Client: What is the target, and where does the binder sit?

Consultant: It is a GNAT family N-acetyltransferase from Gammaproteobacteria. The site spans a helix, loops with exposed hydrophobic side chains, and strands rich in basic residues. Every structure and binding effect here is a prediction, as none of these binders has been made or assayed.

Client: Here is the target: MNLRKFVAQDSTEVISWFSTEKESLLWGGWMFGWPLSETEMVNRSQLPEVEFMVLSSGNNKLGFIELQHISETEIRLCRIVINPEYRGLGYGRGLIALSIAEVRKREQFKIATLAVFAENVAAYNCYKSYGFISVDKEPKFREFNGLKWPLLQMETAL

And the starting design, a 63-residue minibinder with two helices: MDFETMTEEELINYIAYRARQLERYLERKKNGNSSNDDDEMTEEEMRRLLRRAMRQLLKMMLQ

Folding the sequences together gives this model.
Amino acid sequence: MNLRKFVAQDSTEVISWFSTEKESLLWGGWMFGWPLSETEMVNRSQLPEVEFMVLSSGNNKLGFIELQHISETEIRLCRIVINPEYRGLGYGRGLIALSIAEVRKREQFKIATLAVFAENVAAYNCYKSYGFISVDKEPKFREFNGLKWPLLQMETAL
Amino acid sequence: MDFETMTEEELINYIAYRARQLERYLERKKNGNSSNDDDEMTEEEMRRLLRRAMRQLLKMMLQ
């Protein structure tokens, strides 16, 4: 199991991991729209402040993460998703562990930040176990069909 | 964002992508869907980056 850079050929499979607009929104926010398109995913992957990474094992794609370069010293972990066929097997924890190890290895960043849905207690506890702590901020949320999905902001020193 | 280091093709693709994002934002706002999310770019930032990218493309085309 390793973390590698995304290539354009990965886009078809990553897009296939989302079966509804709701799943896409909870993953990518309103930046992508629905249906997801390979062209837009590839175009975003080419932005200088954006890195897409794939969690892989052999020829299998297990997960995806976006690393946003917020500043010279802050990196944000976002758009985290596990291949539906590999969920519940601990790969979500593995993806986070390898992502943190990768950004620490670079010796450039001082802080990593992320958001987690308040209702996703499993993910919240996973991030806590890697040293992320909640940050007091104004309430954040995503909205879909009149429902607001609260987001907790977290950070860790690198 | 350093648009001066992009090729013309890269810059055209960037502009198209950002314009589509702004279009989605405006449609979402019109339909009453709102989000307050640090993973998303604000309308002001989208418009600012689009203007900068378009100016750079124009400079390249006029040379």

What does the binder edit M to K at position 60 do?

Consultant: M60, in the second helix, has no lasting contact with the target. Predicted binding is about the same, so the starting design remains the incumbent, our best so far. Lysine also stays clear of the interface.

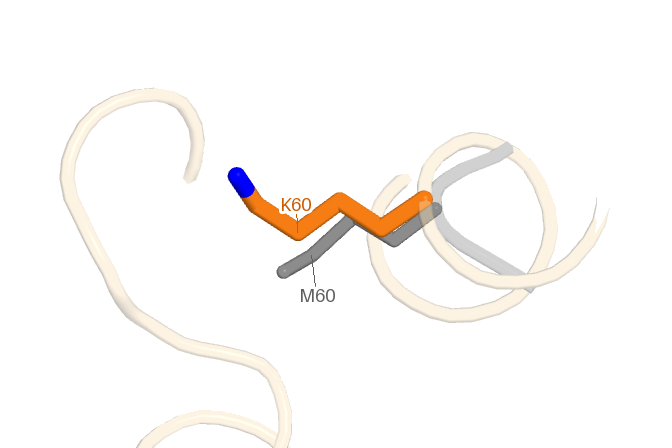
M to K at position 60, with the old side chain gray and the new orange; target residues, blue in other close-ups, are too distant to appear. Dashes in these pictures mark polar contacts in a single prediction; the discussion ignores those that don't recur across predictions.

Client: What about Y to E at position 17 with R to K at position 24?

Consultant: Both are in the first helix. Y17 lies against target N43, R44 and L47 and hydrogen-bonds to R44. R24 bonds to the backbone of target M31, touches F32 and G33, and forms a salt bridge with target E40. Predicted binding is weaker. No reliable pose emerges; losing the aromatic ring, arginine's branched hydrogen-bond donor, or both may be responsible.

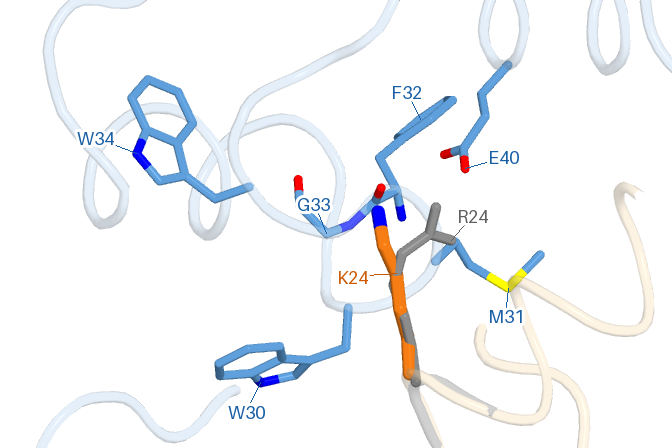
R to K at position 24, with target M31, F32, G33 and E40.

Client: And M to L at position 6?

Consultant: Loop residue M6 only grazes target P48. The edit is expected to make little difference. Leucine holds no contact, but there is probably little to lose.

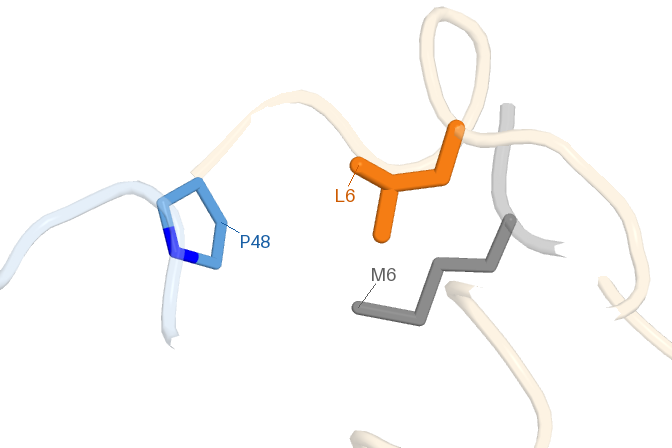
M to L at position 6, beside target P48.

Client: How about R to Y at position 24 with N to L at position 36?

Consultant: R24 holds target M31 and E40. N36, in the loop between the helices, hydrogen-bonds to target P139, K140 and F141. The pair is expected to hurt. The pose is uncertain, though both replacements give up hydrogen-bonding capacity.

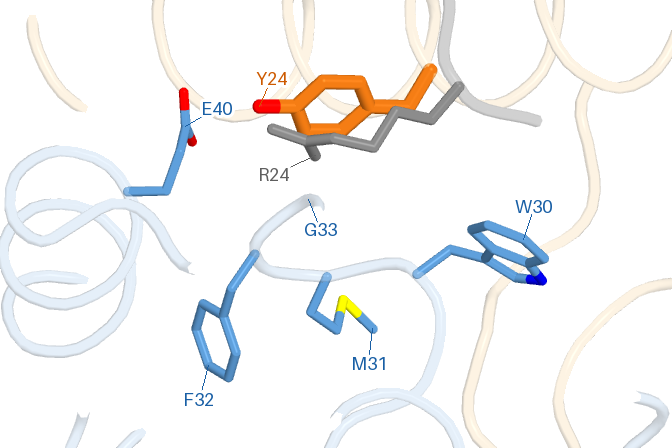
R to Y at position 24, with target W30, M31, F32 and E40.

Client: N to S at position 13?

Consultant: N13, in the first helix, has no regular target partner. Predicted binding hardly moves. Serine has none either, and a new bond from binder Q21 to target E40 brings no evident benefit.

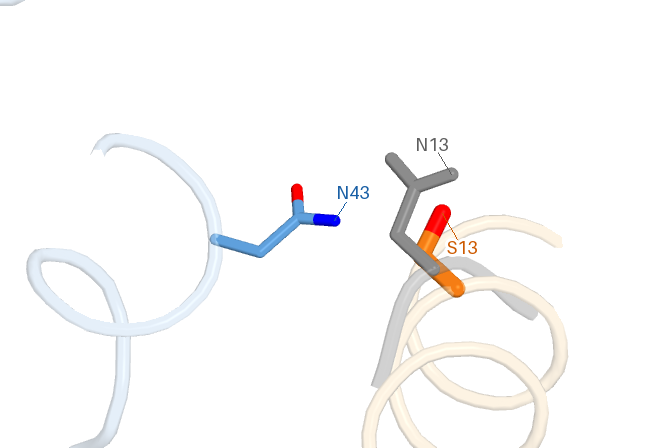
N to S at position 13, near target N43.

Client: What happens with S to V at position 34?

Consultant: Loop residue S34 bonds to target E143 through both backbone and side chain. Predicted binding stays level. Valine merely brushes target F141 and E143, and binder R18 loses its salt bridge to target E49, so these bonds seem dispensable.

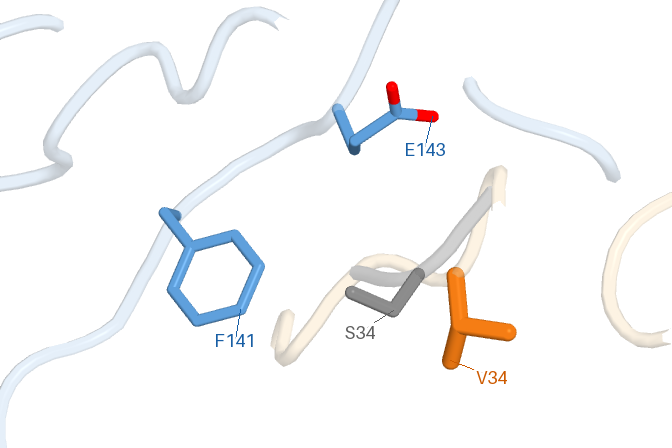
S to V at position 34, with target F141 and E143.

Client: And R to T at position 24 with D to Q at position 38?

Consultant: R24 pairs with target E40, and loop residue D38 with target K140. This trial gives weaker predicted binding. Neutral replacements cannot form those salt bridges, but without a trustworthy pose that explanation is tentative.

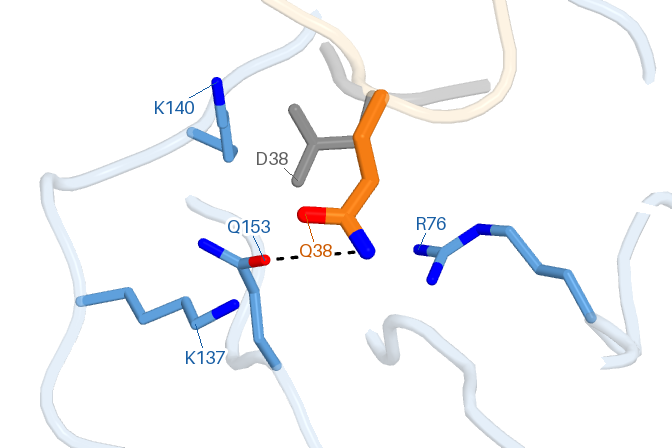
D to Q at position 38, with target R76, K137, K140 and Q153.

Client: What of D to Q at position 39?

Consultant: In the same loop, D39 forms salt bridges with target R76 and R142 and contacts C78 and R79. The edit is expected to be roughly neutral. Glutamine hydrogen-bonds to target R79, and new loop contacts with target F141 and E143 may offset the lost charge pairs.

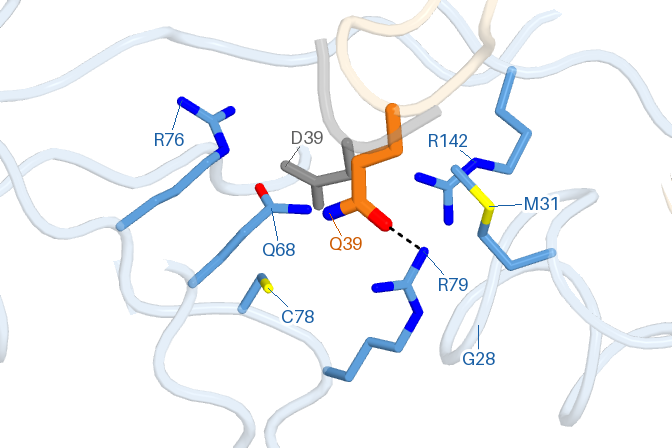
D to Q at position 39, among target R76, C78, R79 and R142.

Client: R to L at position 28 with E to M at position 40?

Consultant: The binder's helical R28 and its own loop residue E40 both lean on target W30, with E40 also bonding to its backbone. Predicted binding is essentially unchanged. Both replacements still touch W30, and methionine adds target G29, suggesting that nonpolar contact suffices here.

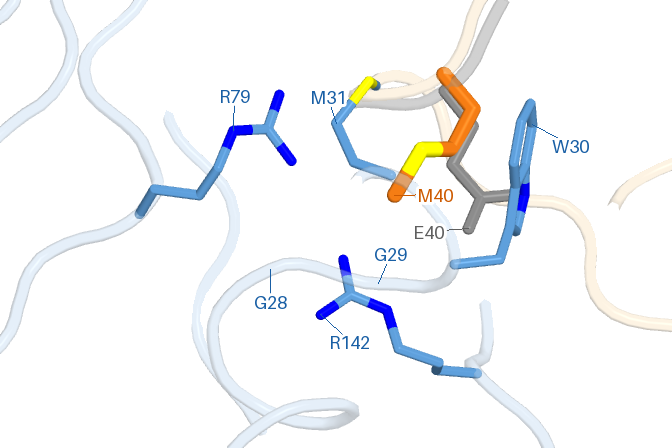
E to M at position 40, with target G29, W30 and M31.

Client: What about M to V at position 1?

Consultant: M1, at the binder's tip, rests on target P48. Predicted binding is stronger, and this becomes the incumbent. Valine keeps that contact, while distant binder N33 and S34 gain contacts with target E143 and F141, respectively. The local contacts don't explain the gain.

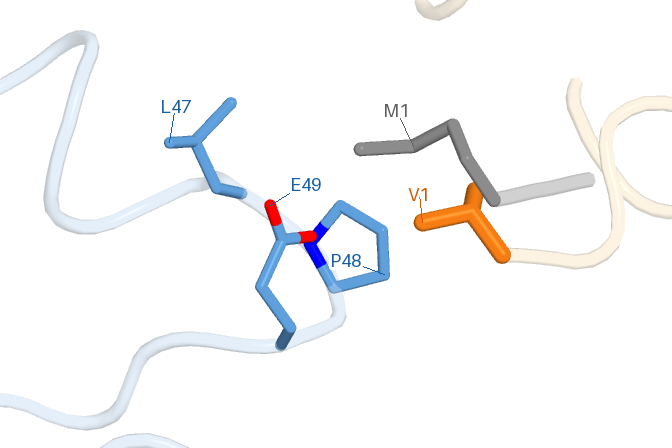
M to V at position 1, with target L47, P48 and E49.

Client: And R to Q at position 18 with R to N at position 20?

Consultant: On the first helix, R18 pairs with target E49 but sits near the positive target R44, while R20 pairs with target E40. Together the edits are expected to help, and both are kept. Q18 skims target L47 and E49, N20 hydrogen-bonds to target E40, and binder V1 and Y14 now engage E49. Relief of charge repulsion may contribute, though neither edit is isolated.

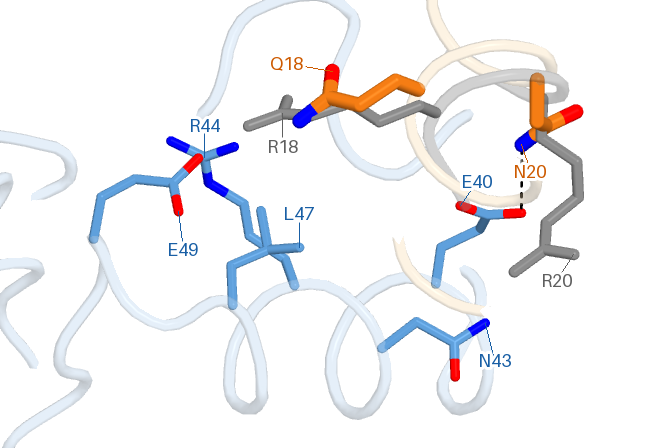
R to Q at position 18 and R to N at position 20, with target E40, R44, L47 and E49.

Client: S to D at position 35?

Consultant: Loop residue S35 bonds to the backbone of target E143. Predicted binding is weaker than the incumbent's. Aspartate keeps the bond but brings negative charge near that glutamate, a plausible cost.

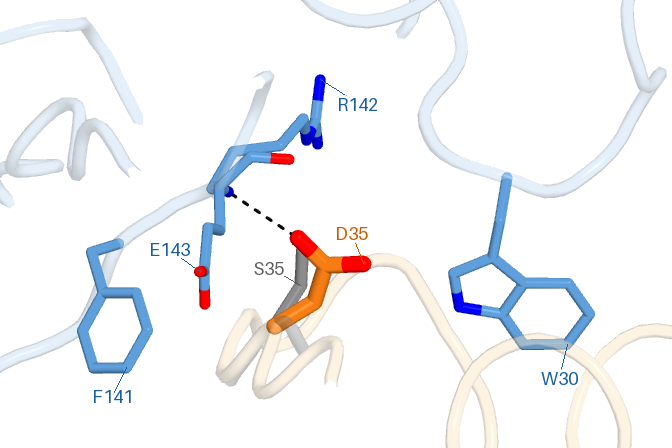
S to D at position 35, with target W30, R142 and E143.

Client: How does Y to F at position 17 fare with N to I at position 36?

Consultant: Y17 covers target N43, R44 and L47, and N36 bonds along target P139 to F141. Predicted binding is far weaker. Phenylalanine retains the packing and adds target M31 but loses the bond to R44, while isoleucine disengages. Either lost polar group could matter, as could the binder's lost contacts with target E49.

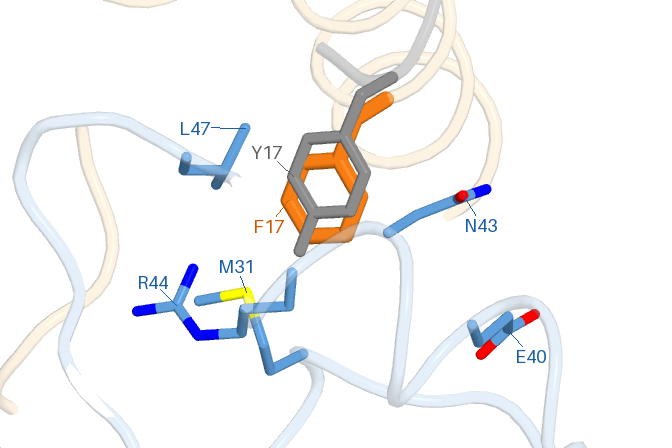
Y to F at position 17, with target M31, N43, R44 and L47.

Client: And N to L at position 36 with D to E at position 38?

Consultant: Both old residues contact target K140, N36 by hydrogen bond and D38 by salt bridge. The combination is expected to hurt. E38 touches target K140 and L151 and shifts its salt bridge to R142. Leucine disengages as isoleucine does, suggesting that asparagine's amide helps hold this loop down.

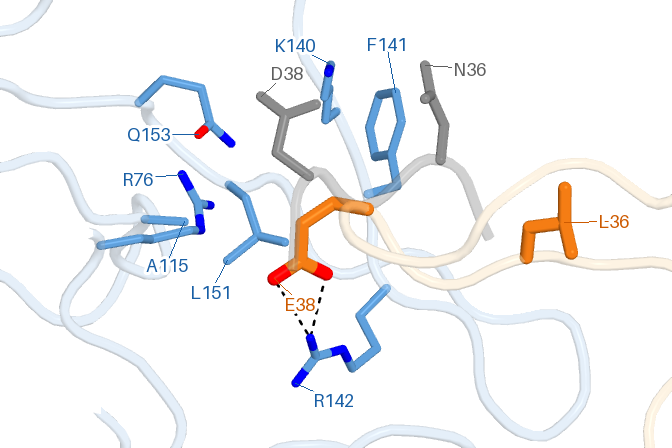
D to E at position 38 and N to L at position 36, with target K140, F141, R142 and L151.

Client: What about R to V at position 24 with D to E at position 37?

Consultant: In the incumbent, R24 bonds to the backbones of target W30 and M31 and pairs with target E40. Loop residue D37 pairs with target R142 and touches L151. Much weaker binding is predicted. No dependable pose results, as in the other trials replacing R24, which points to that arginine without clearing its companion edit.

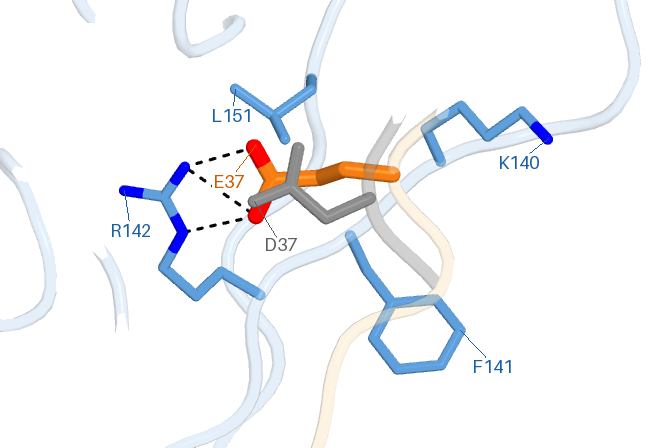
D to E at position 37, with target K140, R142 and L151.

Client: Y to I at position 25 with M to L at position 61?

Consultant: These sit in the first and second helices, and neither keeps contact with the target. Predicted binding is stronger, so both join the incumbent. The new residues also stay off the target, though binder Q21 regains packing against target M31. An effect on the binder's own fold is possible, but the contacts leave the cause open.

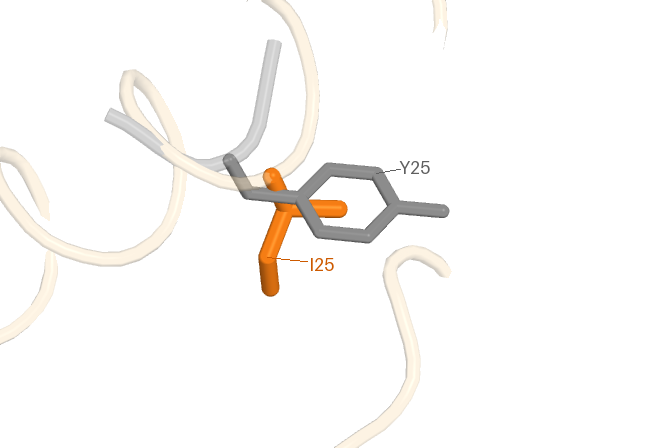
Y to I at position 25, with no target residue near enough to show.

Client: And D to P at position 38?

Consultant: D38 lies against target K140 and forms a salt bridge with it. The edit is expected to help and is carried forward. Proline nestles against target A115, K140 and L151. Its nonpolar ring probably suits that patch, and its restricted backbone may steady the loop.

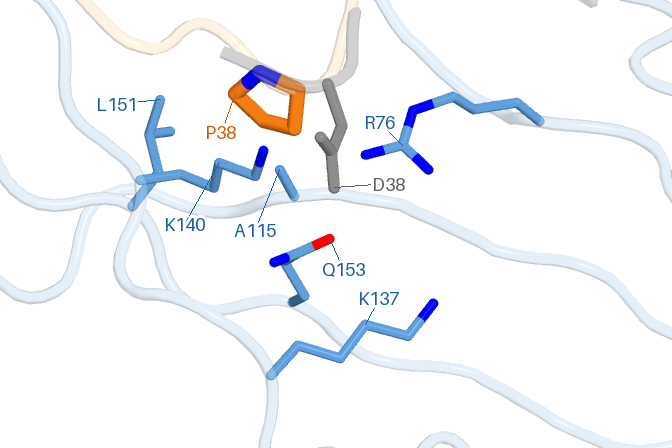
D to P at position 38, with target A115, K140 and L151.

Client: What does N to T at position 20 do?

Consultant: N20 now has only a glancing contact with target E40. Predicted binding is similar, so the incumbent stays. Threonine finds no stable partner, suggesting that this position contributes little directly.

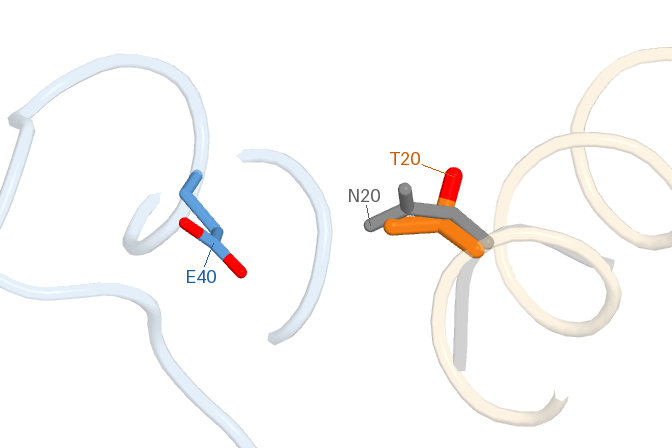
N to T at position 20, near target E40.

Client: Which design comes out best?

Consultant: The one carrying V1, Q18, N20, I25, P38 and L61, whose predicted binding is far stronger than the starting design's, with a confidently modelled interface: VDFETMTEEELINYIAYQANQLERILERKKNGNSSNDPDEMTEEEMRRLLRRAMRQLLKMLLQ

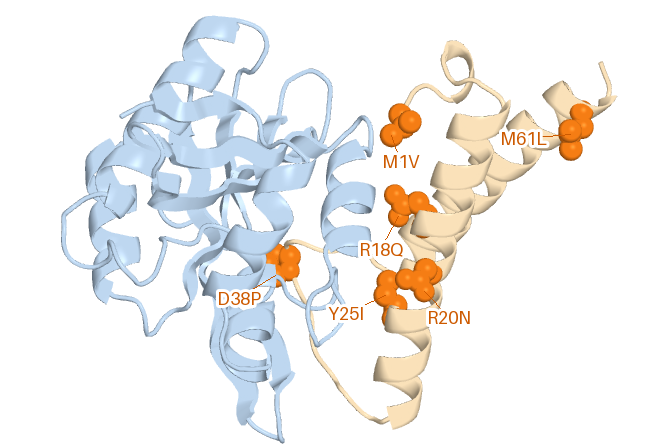
The final complex, with the target pale blue, the binder pale orange, and side chains that differ from the start as orange spheres.

Client: So what does this target want from a binder?

Consultant: The predictions favor a helix and a loop gripping together. On the helix, they favor tyrosines at 14 and 17 against the target stretch from N43 to E49, and arginine at 24 reaching target M31 and E40. Neutral polar residues at 18 and 20 are preferred, as a pair, over arginines.

In the loop, they favor serine over aspartate at 35, asparagine at 36 for target P139 to F141, and proline at 38 for target A115 and L151. Aspartates at 37 and 39 meet the target's arginines, although 39 tolerates glutamine. Valine at 1 and the I25 and L61 pair are favored for less clear reasons.

They argue against replacing R24 or putting a hydrophobic residue at 36, though both warnings rest on paired edits.